Designing an antibody Fv against a Pedobacter carboxypeptidase family protein

The target was a carboxypeptidase family protein from Pedobacter.

Target sequence: MKKLSIQFLAAVGLMAGLFAFQSAKDGAIQGTVVPAEGASVVMAISGRDTVRAEINTGAFMLSKVKPGTYTVWFKGIAPYKDTSVEAVAVVEGSTTDVGAVKLLQ

Starting Fv, numbered sequentially along each chain: VH: EVQLVESGGGLVQPGRSLRLSCAASGFDSDLDYTHWVRQAPGKGLEWVSGIFAFADKTGYADSVKGRFTISRDNAKNSLYLQMNSLRAEDTALYYCAKVLIVGGRDTGAMDVWGQGTMVTVSS VL: DIQMTQSPSSVSASVGDRVTITCRATQGIDDYLAWYQQKPGKAPKLLIYAADKLQSGVPSRFSGSGSGTDFTLTISSLQPEDFATYYCQQSDDNTWTFGGGTKVEIK

Predicted complex (target, then binder):
Amino acid sequence: MKKLSIQFLAAVGLMAGLFAFQSAKDGAIQGTVVPAEGASVVMAISGRDTVRAEINTGAFMLSKVKPGTYTVWFKGIAPYKDTSVEAVAVVEGSTTDVGAVKLLQ
Amino acid sequence: EVQLVESGGGLVQPGRSLRLSCAASGFDSDLDYTHWVRQAPGKGLEWVSGIFAFADKTGYADSVKGRFTISRDNAKNSLYLQMNSLRAEDTALYYCAKVLIVGGRDTGAMDVWGQGTMVTVSS
Amino acid sequence: DIQMTQSPSSVSASVGDRVTITCRATQGIDDYLAWYQQKPGKAPKLLIYAADKLQSGVPSRFSGSGSGTDFTLTISSLQPEDFATYYCQQSDDNTWTFGGGTKVEIK
């Protein structure tokens, strides 16, 4: 039971990862927010470069992110304030996981 | 389909103030990527001001910095341009425009434009 | 500020001609360059974004090229509806700028 679920999740993760990295130049950023409904939008910002995504049931994926160092911003929904994660490194061909981000209140 | 409608233009004297409005309509009204561009009669396009990411990320052309303020009211789906200390060279048709987002990326290219509102600054 | 020098200021051409318009930035802007078409009395229409990406609904006779400081818009076979003024625009920094425009006239 548990072995099959893990293998299925790993296979799905590999397929999603391969699709997200079909551009050999780019990386990705993923994570979750706590609470799940506390933010609806996430943005990775490095100078002029910005990438935006919607947060779905607390989970997000920023795809096709150019390699670099980013500030990841979460647009809070009242009563939660905007929250940021600094110095998020993105490298070619990899997904950076920022983990569960506790939103400021 | 996103639509933008500008309003608030008119004839004003130099030194006075005017507030332009841009009403956004459509299913996905994202004012974070909305800009003001102006065009003096018979002249080229000039970028005036814009919102780049969150509402607190804004930019201004040097010619208007300190006199114009861009703002938004998401509850009303509206973008504003407060224009103070108006000068004759501010005379133009003012467009509201939305940036094209591709794969979540701000391209910096404006794909939806209003029809503009005319501002005439004249004694 | 990044200044955009667009040339020529005008061009007269016949239907079917290849038309090339250039735009030069005073500093590198990567691929943060867009091209617009504007007809009299109308708002600008986006043709090209990211230097070389064709906007949806734009005919394939339009193409963009270049990176860094030197950019080109090409109309491979000019049509009567292409009579218009064309503008380049940079968005590399927090102060965006347009080129001076190129008026394309059909002979």

All structures and binding outcomes described here were predicted by computation, and none was measured.

The first design carried VH Y33R+A53K+F54R and was expected to reduce affinity relative to the starting Fv. It placed three positive side chains in CDR-H1 and CDR-H2, two of them replacing aromatic rings. Neither Fv could be placed reliably on the target, so contacts could not explain the difference. The starting sequence remained the baseline.

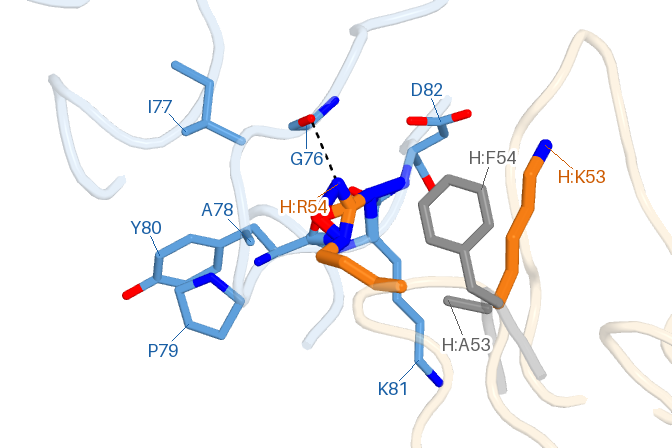
VH F54R and A53K near target residues Gly76 to Asp82, with the old binder laid onto the new pose, old side chains in gray, new ones in orange and target residues in blue. These views use one predicted model apiece and draw its polar contacts as dashes; only those that persist from model to model count as bonds in the text.

VH G103D + VL D92G was expected to help, and both edits entered the baseline. The Fv now took up a defined position, with VH Asp103 in CDR-H3 grazing target Val51 and VL Gly92 in CDR-L3 grazing target Arg48. Such light contacts explained little. Removing a glycine from one loop and adding one to another may have changed the shapes they could adopt.

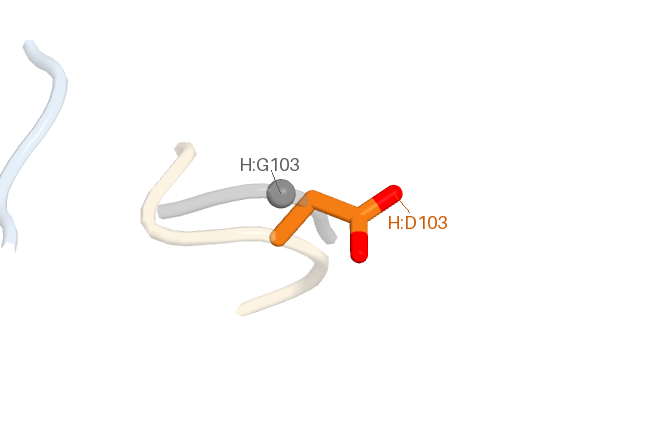
VH G103D, with no target residue close enough to be drawn.

Next came VH I101V + VL Y32F, which was expected to enhance affinity and was carried forward. Neither side chain at VH 101 in CDR-H3 touched the target consistently. In CDR-L1, VL Tyr32 had rested against target Arg48 and hydrogen-bonded to target Asp49; phenylalanine, lacking the hydroxyl, lost that bond but lay against both residues. VH Arg105 also gained a salt bridge to target Asp49, which may have been the better partner for that carboxylate.

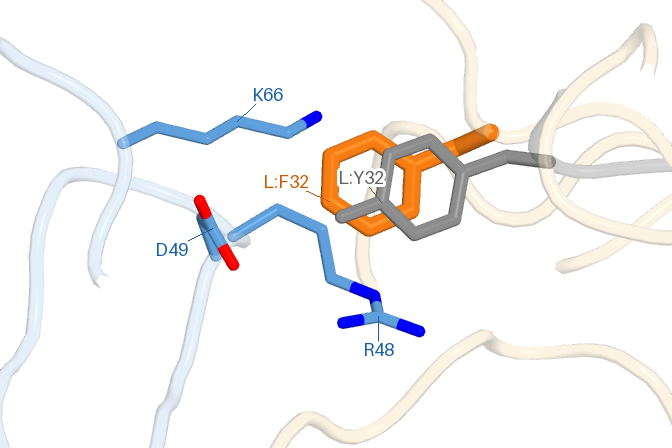
VL Y32F with target Arg48, Asp49 and Lys66.

The pair VH D32Y + VL W96F was expected to help and joined the baseline. VH Asp32 in CDR-H1 gave up a salt bridge to target Arg52, which the tyrosine only brushed, while either ring at VL 96 in CDR-L3 made slight contact with target Arg48. The Fv shifted, however. VH Asp30 gained a salt bridge to target Lys75, and VH Leu31 settled against that lysine and made a backbone hydrogen bond to target Arg52. The new seating apparently outweighed its losses, which included the contact of VH Phe54 with target Ile45, the backbone pairing of VH Asp106 with target Thr50, and the salt bridge from VL Asp31 to target Lys66.

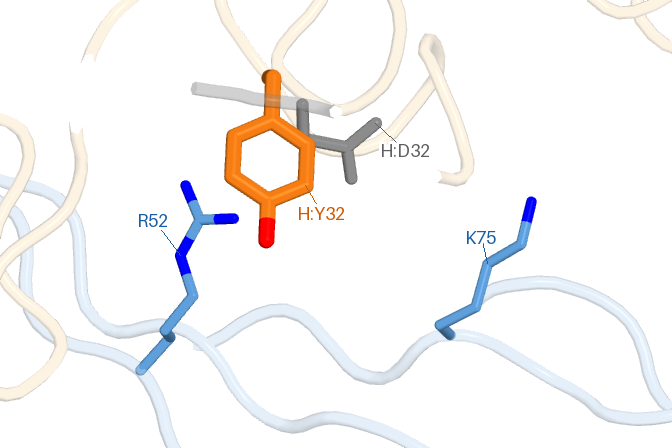
VH D32Y with target Arg52 and Lys75.

With VH L31E+G104V, affinity was expected to fall sharply, and the baseline stood. VH Glu31 kept the leucine's contacts and added a salt bridge to target Lys75. In CDR-H3, VH Val104 kept the glycine's backbone pairing with target Arg52 and added contact with target Val51. Further salt bridges appeared elsewhere, so the contacts did not account for the drop. Partly burying a carboxylate, or forcing a branched residue into a glycine's backbone shape, could have been costly.

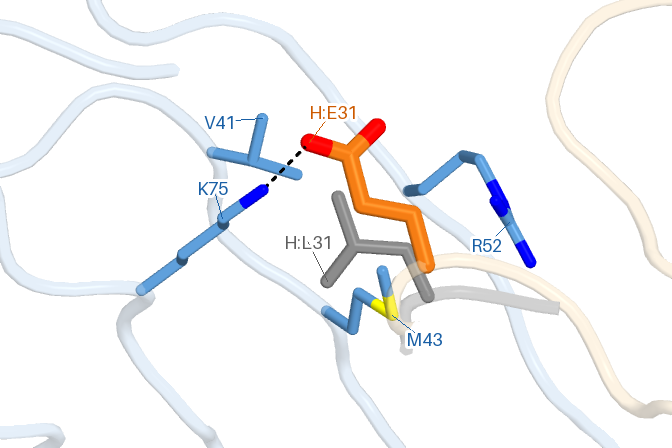
VH L31E among target Val41, Met43, Arg52 and Lys75.

On its own, VL D93T was expected to leave affinity about unchanged, and it was not adopted. Aspartate and threonine at this CDR-L3 position both only skimmed target Arg48, suggesting that the negative charge had contributed little. A new contact between VH Ala55 and target Trp73 brought no evident benefit.

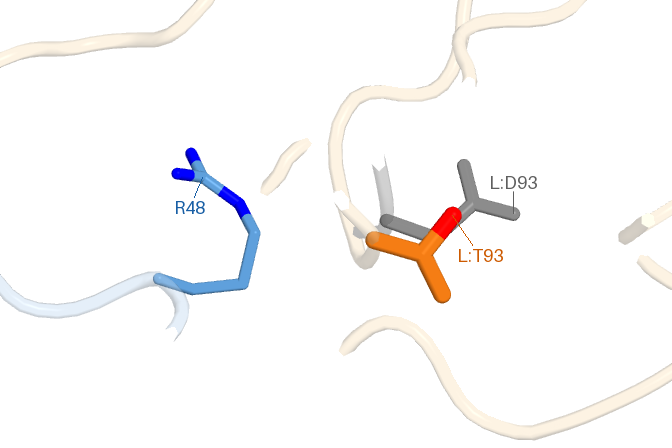
VL D93T beside target Arg48.

A design combining VH F52Y + VL S91D was expected to hurt and was dropped. In CDR-H2, VH Phe52 had leaned on target Met43, whereas the tyrosine lay against target Gly47; VH Phe54 also lost contact with target Phe74. In CDR-L3, VL Asp91 replaced the serine's backbone hydrogen bond to target Arg48 with a salt bridge. That and other new polar contacts may have been poor compensation for disturbed hydrophobic packing, though neither edit was tested alone.

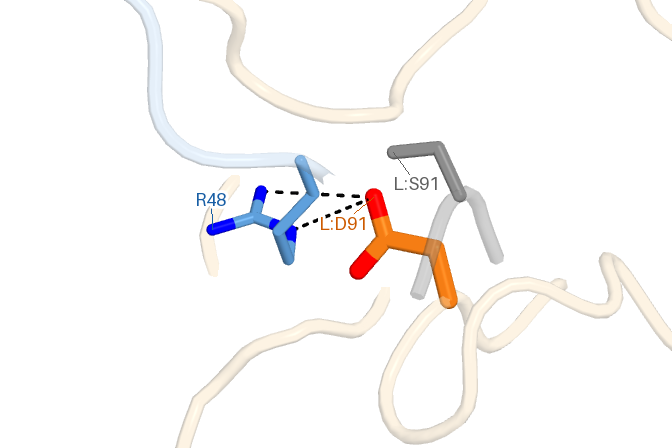
VL S91D beside target Arg48.

VH F54V+R105Y was expected to reduce affinity, so neither edit was kept. VH Phe54 had spread across target Met43, Trp73, Phe74, Lys75 and Asp82, while the smaller valine reached only Ile45 and Trp73. In CDR-H3, VH Arg105 had just grazed target Thr50, whereas tyrosine met target Val51 and hydrogen-bonded to the target backbone at Ser63 and Lys64. Thinner coverage at VH 54, along with a lost backbone hydrogen bond from VH Asp106 to target Thr50, plausibly cost more than the tyrosine added.

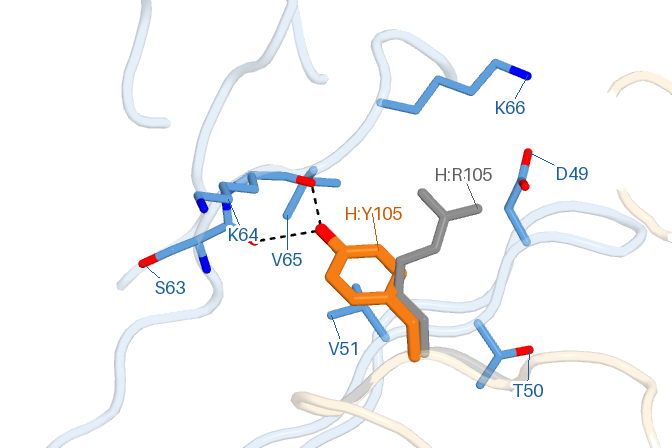
VH R105Y with target Asp49 to Val51 and Ser63 to Lys66.

The single edit VH T107D was expected to hurt and was left out. The threonine in CDR-H3 had lightly touched target Arg48, but the aspartate made no lasting contact with the target. Despite the nearby arginine, the new charge found no partner there, and it may have been unfavorable next to VH Asp106.

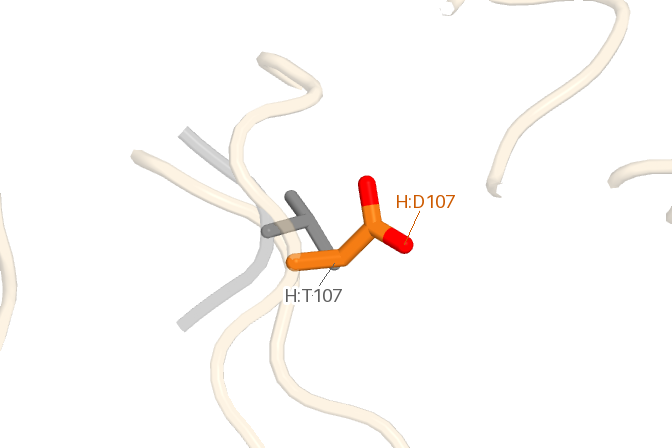
VH T107D, with no target residue near enough to be shown.

VH Y33D, also made alone, was expected to enhance affinity and became part of the baseline. The tyrosine in CDR-H1 had only brushed target Arg48, and the aspartate had no persistent target contact, so the benefit was probably indirect. VH Asp30 traded its salt bridge with target Lys75 for a backbone hydrogen bond, and VH Ala53 gained a backbone bond to the same lysine. VH Phe54 picked up target Val41 while leaving Phe74 and Asp82. Removing the bulky ring may have let both loops settle differently.

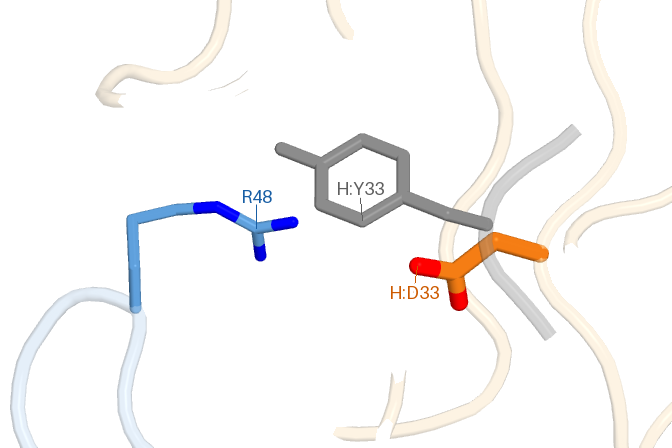
VH Y33D with target Arg48.

Together, VH A55S + VL I29V+D93T were expected to help, and all three were retained. VH Ser55 in CDR-H2 rested on target Trp73 as the alanine had, VL 29 in CDR-L1 still had no regular target contact, and VL 93 still skimmed target Arg48. Elsewhere, VH Arg105 gained a hydrogen bond to the backbone of target Ser63, and the salt bridge from VH Asp30 to target Lys75 returned in place of the backbone bonds to that lysine. Since VL D93T had been neutral alone, the gain probably involved the other edits or the combination.

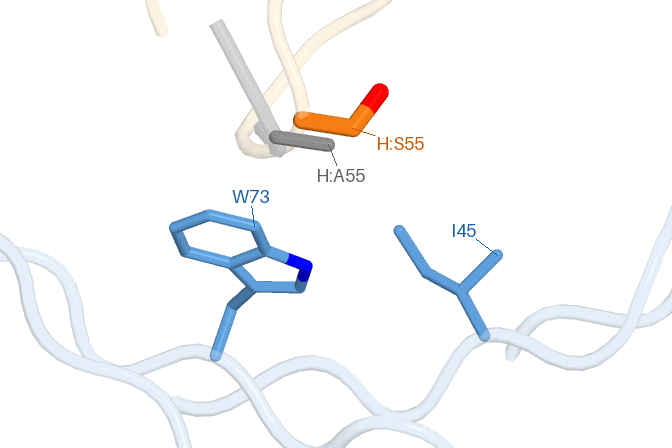
VH A55S with target Ile45 and Trp73.

Little change in affinity was expected from VH F54M + VL D30S, and the baseline stayed as it was. Like the phenylalanine, VH Met54 covered target Met43, Trp73 and Lys75, although it reached Asp82 instead of Val41. Neither residue at VL 30 in CDR-L1 engaged the target steadily. VH Asp33 gained a salt bridge to target Arg48, but VH Asp30 came close to the like-charged target Asp82, and the two effects may have offset each other.

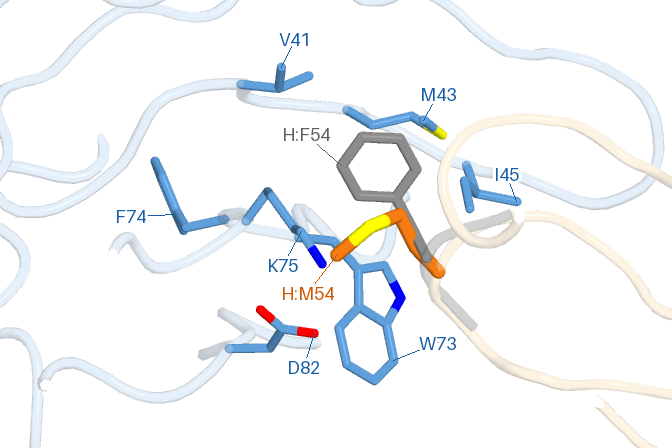
VH F54M with target residues including Val41, Met43, Trp73, Lys75 and Asp82.

The triple edit VH F54E+S55V+G104V was expected to hurt badly and was discarded. VH Glu54 lost the phenylalanine's contacts with target Val41, Met43, Trp73 and Lys75 and touched only Ile45, consistent with a carboxylate being ill suited to this largely nonpolar patch. VH Val55 stayed on target Trp73, and VH Val104 again added target Val51 while keeping its backbone pairing. Hydrogen bonds from VH Arg105 to target Ser63 and from VH Asp106 to target Thr50 disappeared. Both designs containing VH G104V had now fared very poorly, which cast suspicion on that edit without isolating it.

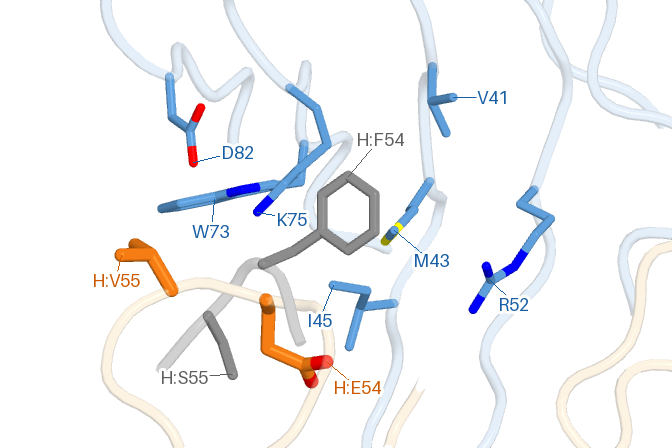
VH F54E+S55V with target residues including Val41, Met43, Ile45, Trp73 and Lys75.

VH F54M+V99T was expected to enhance affinity and became the baseline. VH Met54 again lay across target Met43, Trp73, Lys75 and Asp82, while neither valine nor threonine at VH 99 in CDR-H3 held a target contact. As before, VH Asp33 paired with target Arg48 and VH Asp30 approached target Asp82. VH Ala53 also met target Met43, and VH Asp106 lost a salt bridge to target Arg52. The earlier methionine design had been neutral, so the difference could reflect an indirect effect of VH Thr99, the retention of VL Asp30, or both.

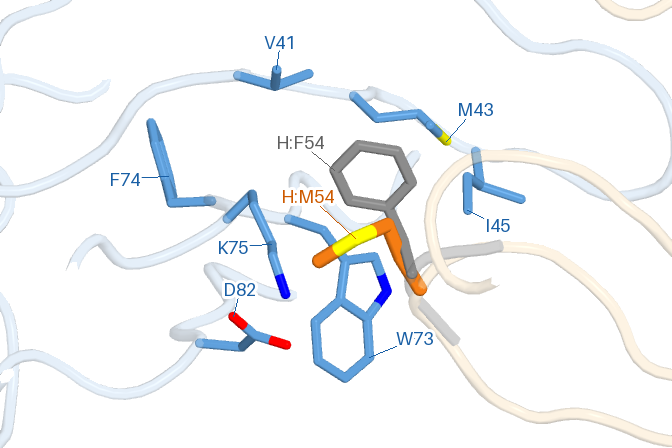
VH F54M amid target Val41, Met43, Ile45, Trp73, Phe74, Lys75 and Asp82.

Restoring two starting residues with VL F32Y+T93D was expected to reduce affinity, and the baseline was kept. VL Tyr32 preserved the ring's contact with target Arg48 and added hydrogen bonds to that residue's backbone and to target Asp49. VL Asp93, like the threonine, hardly reached target Arg48. These contacts did not explain the loss, although the new bonds may not have repaid the cost of stripping water from the hydroxyl.

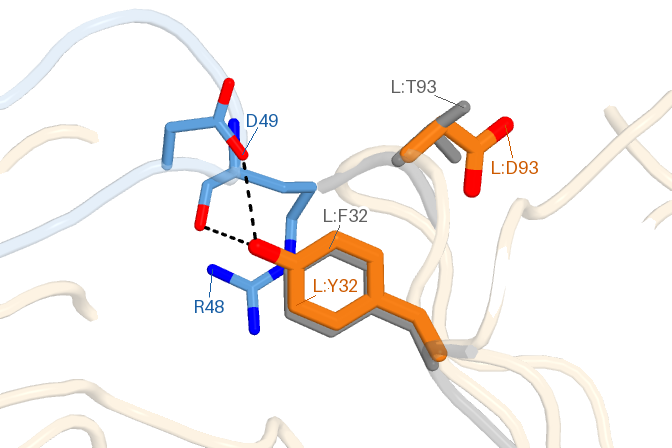
VL F32Y+T93D with target Arg48 and Asp49.

VH G108D was expected to reduce affinity greatly and was rejected. The glycine in CDR-H3 had made only glancing contact with target Arg48, and the aspartate formed a salt bridge to it. However, VH Asp33 and VH Asp106 both lost their own bridges to that arginine, and VH Ser55 came away from target Trp73. The added carboxylate seemed to displace existing partners, and replacing the glycine may also have strained the loop.

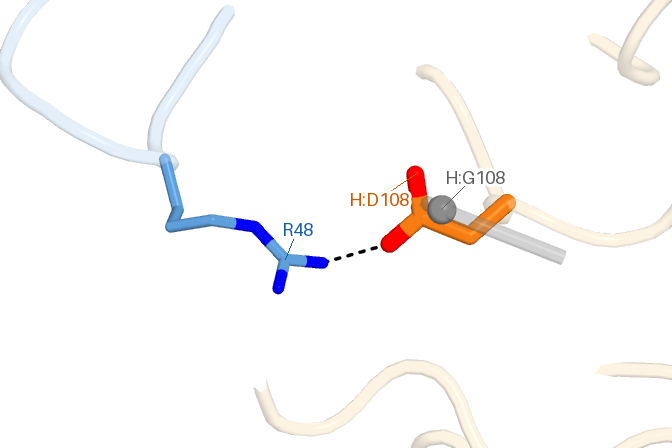
VH G108D beside target Arg48.

The best design overall was the baseline reached with VH F54M+V99T. It carried VH D32Y+Y33D+F54M+A55S+V99T+I101V+G103D and VL I29V+Y32F+D92G+D93T+W96F. Its interface was predicted with confidence, and the accumulated edits were expected to enhance affinity greatly over the start.

Final Fv: VH: EVQLVESGGGLVQPGRSLRLSCAASGFDSDLYDTHWVRQAPGKGLEWVSGIFAMSDKTGYADSVKGRFTISRDNAKNSLYLQMNSLRAEDTALYYCAKTLVVDGRDTGAMDVWGQGTMVTVSS VL: DIQMTQSPSSVSASVGDRVTITCRATQGVDDFLAWYQQKPGKAPKLLIYAADKLQSGVPSRFSGSGSGTDFTLTISSLQPEDFATYYCQQSGTNTFTFGGGTKVEIK

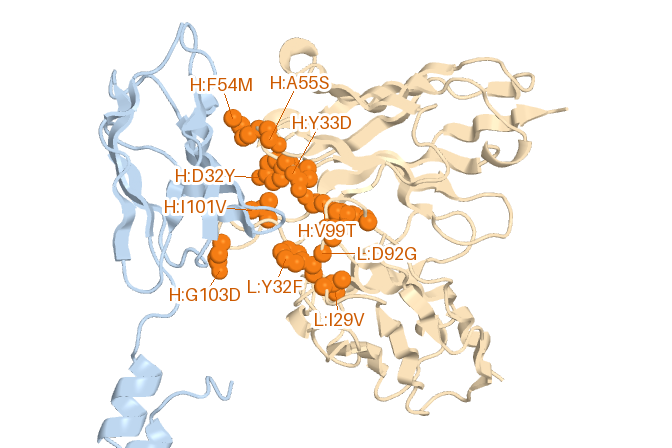
The whole final complex, with the target in pale blue, the binder in pale orange and side chains that differ from the start as orange spheres.

The predictions favored a binder that engaged three parts of this target. Target Arg48 was held by the carboxylates of VH Asp33 and Asp106, the rings of VL Phe32 and Phe96, and a backbone hydrogen bond from VL Ser91. The target patch of Val41, Met43, Trp73 and Lys75 suited a large hydrophobic side chain at VH 54, either methionine or phenylalanine, flanked by small VH Ala53 and Ser55 and supported by nonpolar VH Leu31. Along the target strand from Thr50 to Arg52, VH Gly104 and Asp106 supplied backbone hydrogen bonds and VH Val101 added packing, while the long VH Arg105 reached the target backbone at Ser63 and Lys64. Acidic VH Asp30 and VL Asp30 completed the interface by pairing with target Lys75 and Lys66, respectively.

The predictions most clearly disfavored extra aspartates at VH 107 and 108, each tested alone. On the evidence of combined edits, they also argued against valine or a charged residue at VH 54, valine at VH 104, glutamate at VH 31, aspartate at VL 91, and tyrosine at VH 52 or VL 32. An added salt bridge or hydrogen bond was a poor guide by itself, and the favored designs preserved their hydrophobic coverage and the glycines at VH 104 and 108.